Side-chain substitutions in a minibinder directed at a CheX-like domain

The target was a chemotaxis phosphatase CheX-like domain-containing protein from Caldicellulosiruptor: MIDEVLKIADSVARNILSENFNIEVKGTEESIPELDEFWYSGIVGVLGTIGDLKGRVIIGIDFNLCAHLVRMIYNEDVVTNNDMLEVSYEMFNMIVGNTLVECKNTFSTALRPTPPSIFLGENMLVVSPKIQRKKIEYIFELGKMFIEVGFERGM

The starting design was a 69-residue minibinder: MLNNLYILYGGRIYSIDLKNYKVYYDGDDDDDDDDNLYVEKLPDVNQIVVVVKIDDDDDDEVTIYLFLD

A model of the two together, with the target as the first chain:
């Protein structure tokens, strides 16, 4: 299930990045996170899933990449932290929302996301409850982005 | 580079001043008790802990530690 959900999220994210932000992926790498915690400087969004499976989606994006997205959307030179929070909120919602819709269409698994919780900072140590997880990392010219998906065992 | 941690949660933007260890948000109401967002300074280890609940009806949460110099 995690592998299939991550494949859908990858397809959705690439489509949103291309259509809304005109950004080309330079490379990708999939991995299974070894630790229940990670360090990050940038923007991190955390969404839960409600419904047939209890899960979590974490999306992270580097500062310079996020600032570029803001400049493309708002067509402005000056990027504020509030701008980065708002663009990230909208983008992460679109990625996860469209992913869960496609999961329902493909697997009949009914899931809804929680609203994103967005964190913007440096040297954050992000700690989550232990669940099985899989991650894809995207390499762009201006920085990196990742999507991490995990599900608890169902009830 | 940043003096603050910024959090968008529950439709509000919170700012945590890492130098003064104070939490700010974009409202005038300082009596609002938000059970889903917890911020504490841990003076013995010079850290700030932020805990956010993901689901209102569940113990599903994420914890962020900020290690202060």
């Amino acid at each position: 299930m995690i592998d299939e959900v991550l494949k859908i999220a990858d397809s959705v994210a690439r489509n949103i990045l291309s259509e809304n932000f005109n950004i080309e992926v330079k490379g990708t790498e999939e991995s299974i996170p070894e630790l229940d915690e990670f360090w990050y400087s940038g923007i991190v969004g955390v969404l839960g899933t409600i419904g047939d499976l209890k899960g979590r989606v974490i999306i992270g994006i580097d500062f310079n990449l996020c600032a570029h997205l803001v400049r493309m959307i708002y067509n402005e030179d000056v990027v504020t932290n509030n701008d980065m929070l708002e663009v990230s909120y909208e983008m992460f919602n679109m990625i996860v929302g469209n992913t869960l819709v496609e999961c329902k269409n493909t697997f009949s698994t009914a899931l809804r996301p929680t609203p994103p919780s967005i964190f913007l900072g440096e040297n954050m140590l992000v700690v989550s409850p232990k669940i099985q997880r899989k991650k894809i990392e995207y390499i762009f010219e201006l920085g990196k982005m990742f999507i991490e998906v995990g599900f608890e065992r169902g009830m | 580079m940043l003096n603050n941690l910024y959090i968008l949660y529950g439709g509000r933007i919170y700012s945590i001043d890492l130098k003064n260890y104070k939490v700010y948000y974009d409202g005038d109401d300082d009596d609002d008790d938000d059970d889903n967002l917890y911020v504490e300074k841990l003076p013995d280890v010079n850290q700030i802990v932020v805990v956010v609940k993901i689901d209102d009806d569940d113990d599903d949460e994420v914890t962020i530690y900020l290690f202060l110099d």

The site centred on two target strands, Ser117 to Gly121 and Met124 to Val127, which paired with the binder's first and sixth strands, respectively. Flanking them were the target's helical Leu85 and Tyr89, and a patch comprising Val46, Lys54 and Arg56. All structures and binding outcomes here were computed, and none was measured. Each step modified the current lead, initially the starting design.

1. Tyr65Arg was combined with Leu68Val. Binder Tyr65 had shared backbone hydrogen bonds with target Leu125 and rested against it and Val127; Leu68 had no steady contact. The mutant looked like an improvement in predicted binding and became the current lead. Arg65 kept the Leu125 interactions, probably packing through its aliphatic stem, but left Val127. Binder Leu8 gained target Glu86 while several polar contacts disappeared, so the gain had no clear explanation.

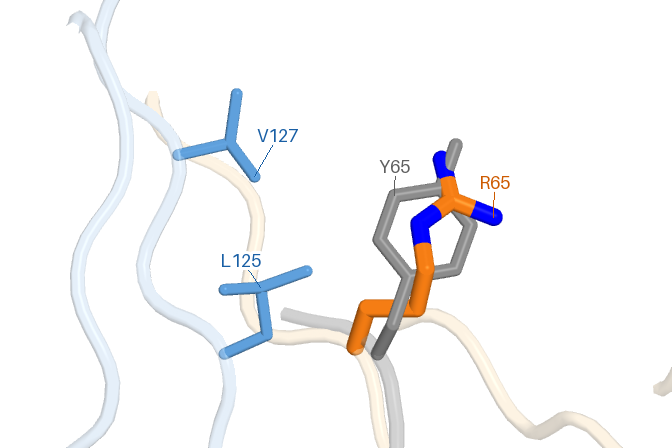
Tyr65Arg beside target Leu125 and Val127, with the old side chain gray, the new one orange and target residues blue. The close-ups each come from a single predicted structure, whose polar contacts are dashed; the text follows the consensus of the predictions, so the two can differ.

2. Arg65Gly and Leu66Ile altered neighbouring binder residues, one paired with target Leu125, the other grazing Glu122 to Met124. Against the current lead, predicted affinity fell sharply. No reliable bound arrangement emerged. Glycine, flexible and lacking a side chain, may have destabilised the pairing strand.

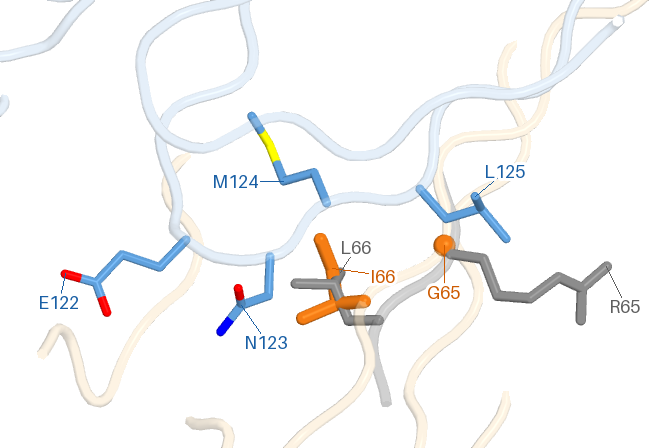
Arg65Gly and Leu66Ile near target Glu122 to Leu125.

3. Asn4Val accompanied Thr63Phe. Binder Asn4 had brushed target Leu120 and Gly121, and Thr63 had hydrogen-bonded to the Val127 backbone. The model expected binding to fall. Val4 remained peripheral and Phe63 added packing with Val127, but binder Leu8 lost target Glu86 and Phe67 lost Leu125. Giving up a β-branched, strand-favouring residue at 63 may have contributed.

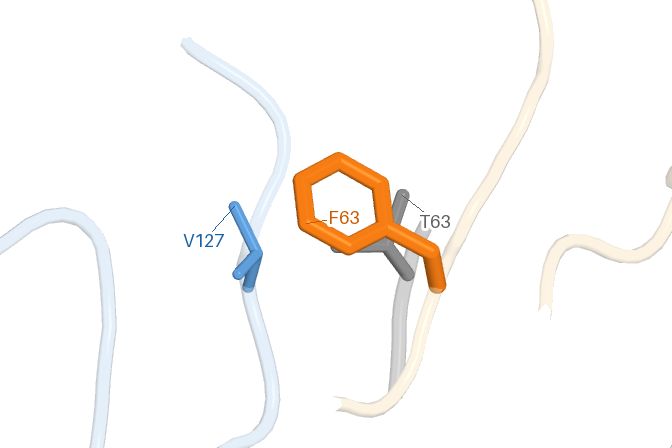
Thr63Phe beside target Val127.

4. Ile13Thr and Glu61Met replaced binder residues that lay against target Asn82 and Leu85, and lightly touched Val127 and Pro129, respectively. The predicted association seemed to hold, and the lead was unchanged. Thr13 largely withdrew from the helix and Met61 stayed marginal, suggesting that neither position bore much load.

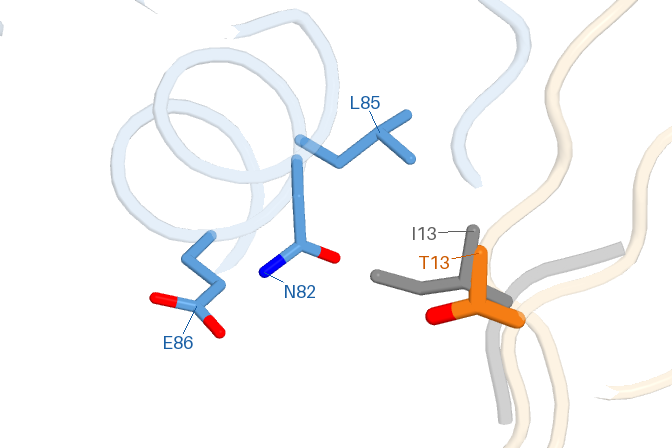
Ile13Thr near target Asn82, Leu85 and Glu86.

5. Met1Gly was paired with Ile64Val. Binder Met1 had skimmed target Glu122, whereas Ile64 had nestled among Phe119, Met124 and Val126. The pair appeared neutral for computed binding and was not retained. Gly1 remained marginal. Val64 lost Val126 but kept the other two, so a shorter hydrophobic side chain apparently sufficed.

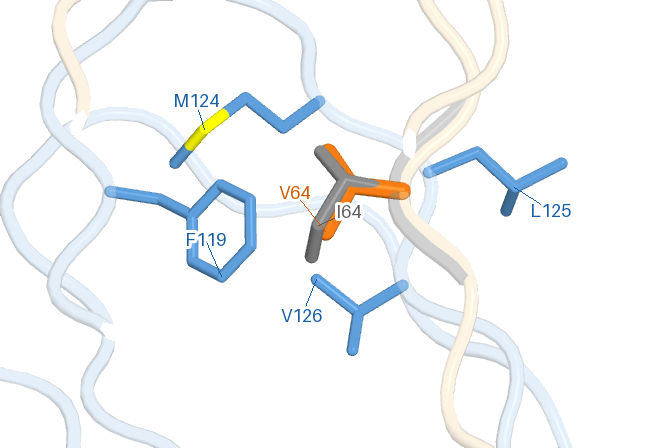
Ile64Val with target Phe119 and Met124 to Val126.

6. Leu2Phe and Leu5Trp enlarged two binder leucines. Leu2 had contacted target Phe63, Gly121 and Glu122, hydrogen-bonding to the last through its backbone; Leu5 had touched Met124. Placed in the current lead, they shifted predicted binding unfavourably. Trp5 added Gly121 and Glu122, but Phe2 retained only its packing with Glu122, suggesting that the ring fitted poorly where leucine had sat.

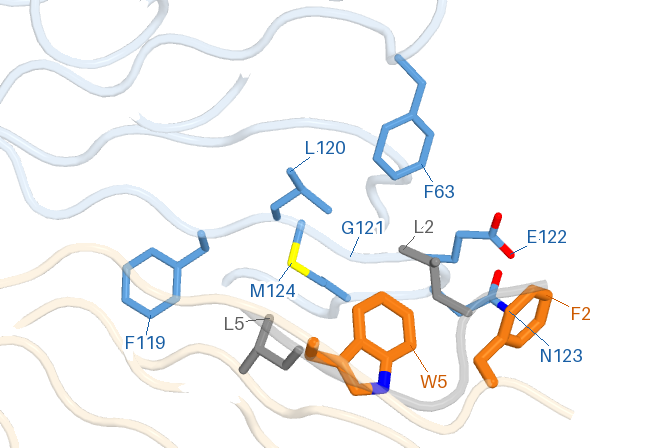
Leu2Phe and Leu5Trp with target Phe63 and Phe119 to Met124.

7. Glu61Val, Thr63Val and Ile64Val were introduced together. Binder Glu61 had been peripheral, Thr63 had paired with target Val127, and Ile64 had contacted Phe119, Met124 and Val126. In the model this looked like a wash, and the lead stood. Val61 made a backbone hydrogen bond to target Arg56 and Val63 leaned on Val127, perhaps offsetting the loss of Val126 by Val64.

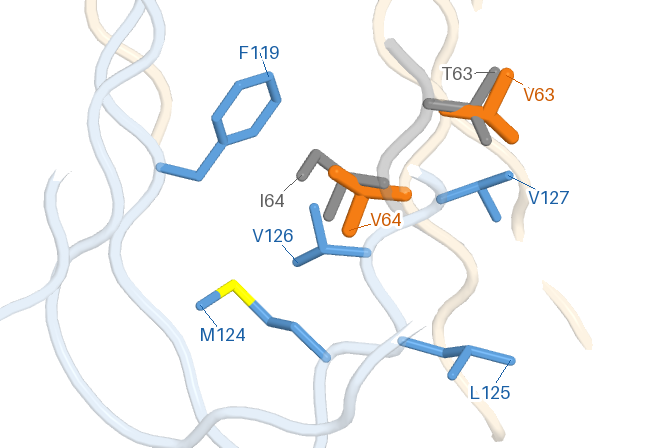
Ile64Val and Thr63Val with target Phe119 and Met124 to Val127.

8. Ile54Leu, Thr63Ile and Leu66Val came next. Binder Ile54 had loosely approached the target's Val46 patch, Thr63 had bonded to the Val127 backbone, and Leu66 had grazed Glu122 to Met124. Relative to the current lead, predicted affinity rose, and all three were carried forward. Leu54 settled against target Gly48 and Arg56, while Val66 stayed marginal. Ile63 added nonpolar contact with Val127 and preserved β-branching, plausibly suiting the strand pairing.

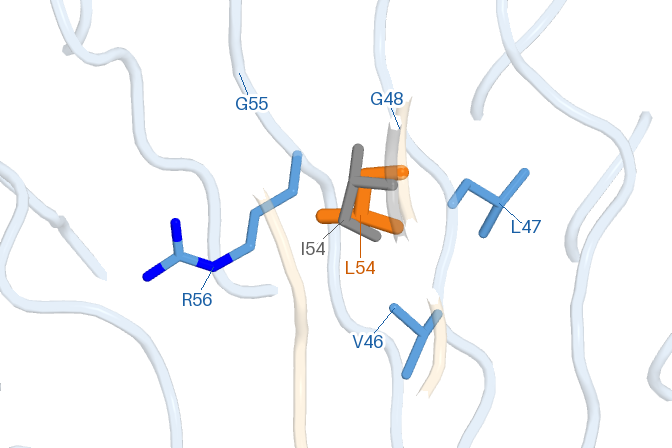
Ile54Leu with target Val46 to Gly48, Gly55 and Arg56.

9. Leu5Phe was made with Val52Ala and Glu61Val. Binder Leu5 had contacted target Met124, Val52 had rested on Ser117 and Phe119, and Glu61 had brushed Pro129. Binding was expected to rise, and this became the current lead. Phe5 spanned target Phe119, Leu120 and Met124 as Ala52 receded, possibly making room for the ring. Val61 hydrogen-bonded to target Arg56. Elsewhere, binder Asp57 formed a salt bridge with target Lys54, and Phe67 extended the backbone pairing to Asn123.

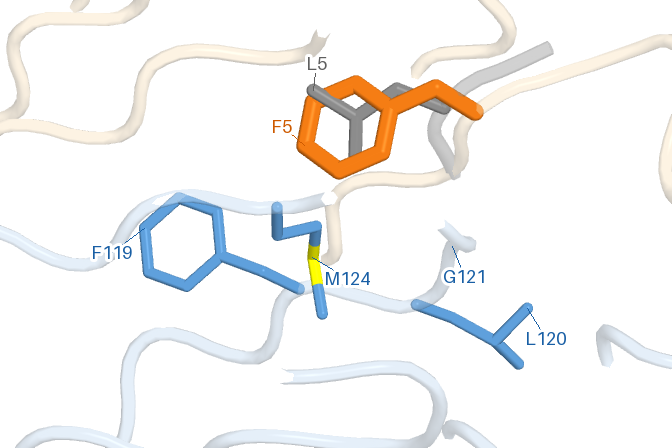
Leu5Phe with target Phe119 to Gly121 and Met124.

10. Tyr6Ile, Ile63Asn and Ile64Met affected both pairing strands. Binder Tyr6 had covered target Asn81 and Leu120, Ile63 had contacted Val127, and Ile64 had met Phe119, Met124 and Val126. The modelled association seemed to deteriorate. Backbone bonds persisted and positions 63 and 64 kept their partners, but Ile6 no longer packed against Leu120. That loss, or asparagine's low strand propensity, may have been responsible.

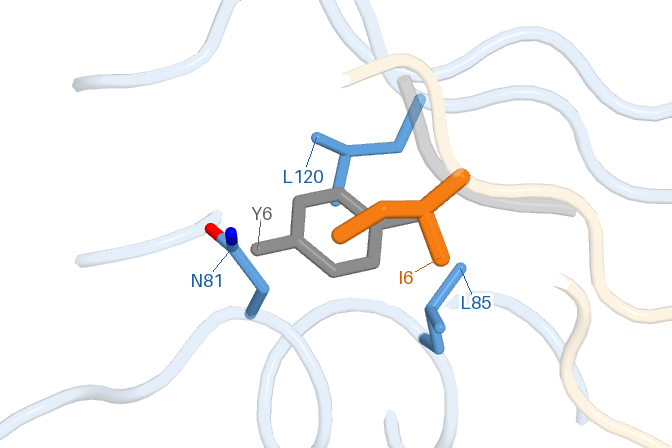
Tyr6Ile with target Asn81, Leu85 and Leu120.

11. Leu8Phe was combined with Leu54Met and Val62Ala. Binder Leu8 had sat among target Leu85, Tyr89 and Ile118; Leu54 had touched Val46, and Val62 both Val46 and Phe119. Together they appeared to disfavour binding in the prediction. Met54 added target Leu47 and Ala62 kept its partners, but Phe8 lost Leu85, perhaps because a flat ring fitted poorly between helix and strand.

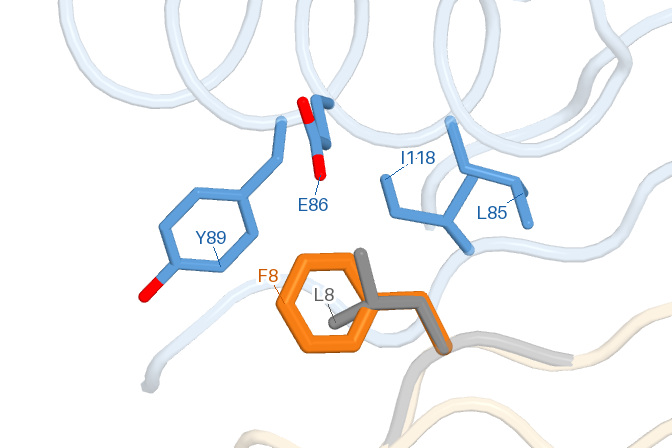
Leu8Phe with target Leu85, Glu86, Tyr89 and Ile118.

12. Met1His, Leu8Val and Ile64Gln replaced binder Met1, beside target Glu122, and two residues in hydrophobic clusters, Leu8 by Ile118 and Ile64 by Phe119. In the current lead they shifted predicted binding very unfavourably. The model could not place the binder with confidence. Shortening residue 8 while making residue 64 polar probably weakened both clusters.

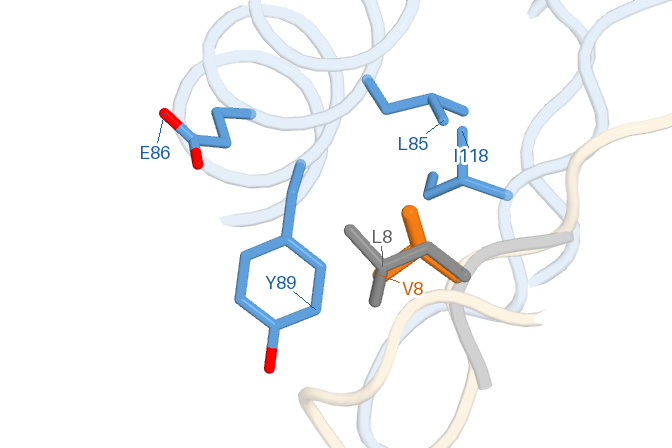
Leu8Val with target Leu85, Glu86, Tyr89 and Ile118.

13. Leu2Tyr, Leu8Gln and Arg65Thr altered binder residues that had engaged, respectively, target Phe63, Gly121 and Glu122; Leu85, Tyr89 and Ile118; and Leu125. The mutant looked like a setback for predicted binding. Tyr2 had no steady contact. Gln8 and Thr65 kept their backbone bonds but lost packing with Ile118 and Leu125, suggesting that strand pairing needed side-chain support.

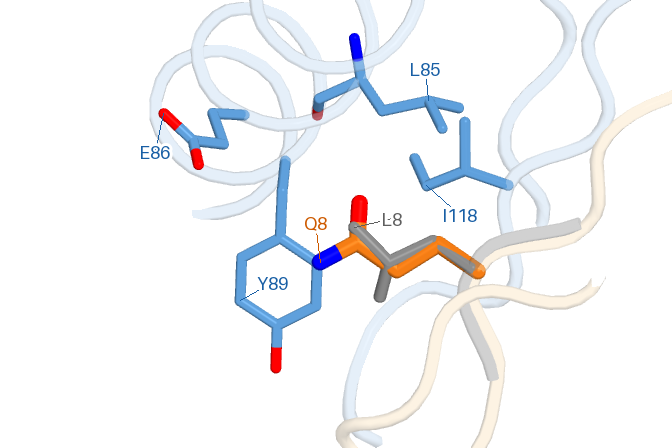
Leu8Gln with target Leu85, Glu86, Tyr89 and Ile118.

14. Met1Ser and Asp55Thr changed two binder loop residues. Met1 had lain against target Glu122, and Asp55 had skimmed Ile50 and Thr114. Predicted affinity rose above that of the current lead, and both were kept. Ser1 only grazed Glu122, and Thr55 added just a light touch on target Thr49. Removing a charge beside Ile50 may have helped, but the contacts offered little explanation.

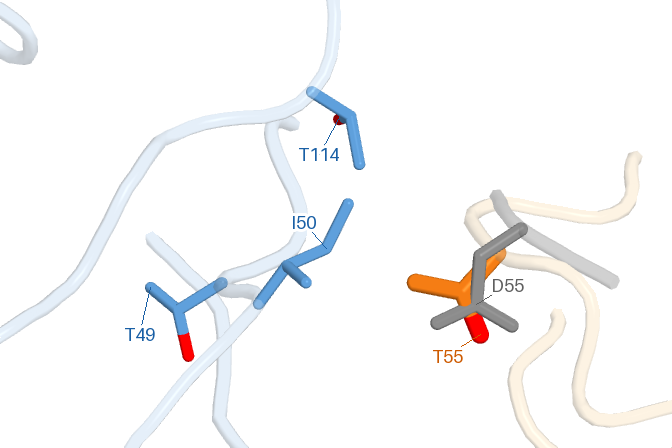
Asp55Thr near target Thr49, Ile50 and Thr114.

15. Phe5Tyr, Ile13Met and Ile63Phe were tested together. Binder Phe5 had contacted target Phe119, Leu120 and Met124, Ile13 had touched Leu85, and Ile63 had paired with Val127. The model expected binding to fall steeply. Met13 added Asn82 and Phe63 kept Val127, but Tyr5 traded Phe119 for Gly121, perhaps because its hydroxyl resisted burial. Binder Leu8 also lost target Leu85, and Phe67 its pairing with Asn123.

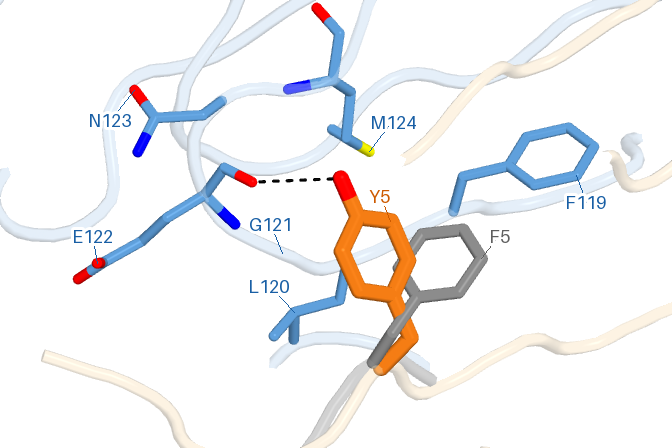
Phe5Tyr with target Phe119 to Met124.

16. Tyr9Leu accompanied Thr55Phe. Binder Tyr9 had brushed target Ser117, and Thr55 had lightly touched Thr49, Ile50 and Thr114. The predicted association seemed to weaken. Leu9 stayed marginal, while Phe55 pressed against Gly48, Ile50 and Thr114, so the added contacts did not account for the decline.

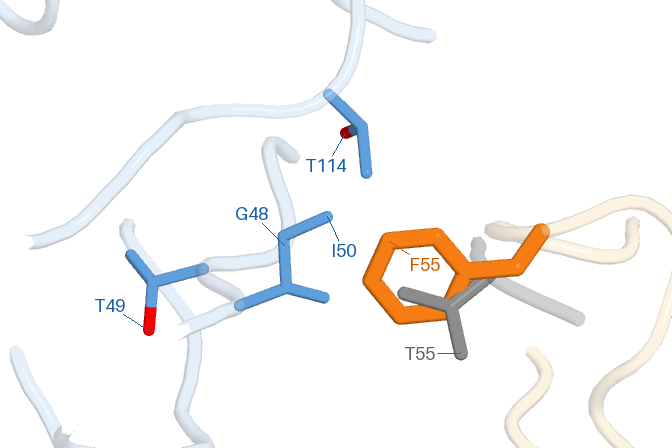
Thr55Phe with target Gly48 to Ile50 and Thr114.

The best design, from step 14, carried Met1Ser, Leu5Phe, Val52Ala, Ile54Leu, Asp55Thr, Glu61Val, Thr63Ile, Tyr65Arg, Leu66Val and Leu68Val. It was predicted to bind far better than the starting design, with a confidently modelled interface.

Its sequence was: SLNNFYILYGGRIYSIDLKNYKVYYDGDDDDDDDDNLYVEKLPDVNQIVVVAKLTDDDDDVVIIRVFVD

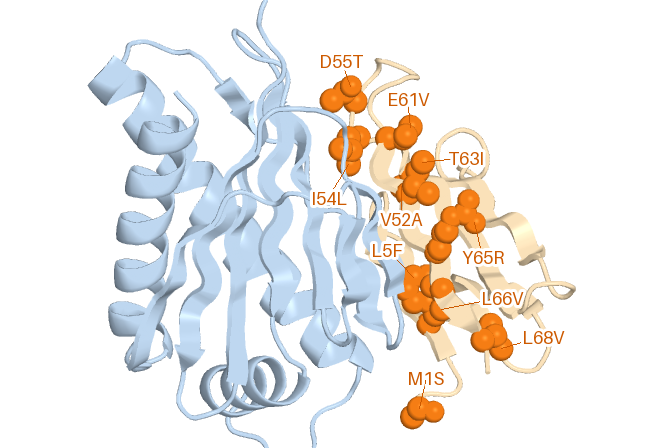
The final complex, with the target pale blue, the binder pale orange and side chains differing from the start as orange spheres.

Because substitutions always came in groups, individual preferences remained inferences. The predictions favoured two paired strands, joining binder residues 6 and 8 to target Leu120 and Ile118, and residues 63, 65 and 67 to Val127, Leu125 and Asn123. They favoured leucine at binder positions 2 and 8, tyrosine at 6, isoleucine at 63, and a side chain at 65 long enough to cover Leu125. Target Phe119 and Met124 were best served by phenylalanine at 5 and an aliphatic residue at 64, and the Val46 patch by Leu54 and Val62, with binder Asp57 and Asp60 facing target Lys54 and Arg56. The predictions argued against aromatic rings at binder positions 2, 8 and 63, tyrosine or tryptophan at 5, polar residues at 8 and 64, and glycine at 65.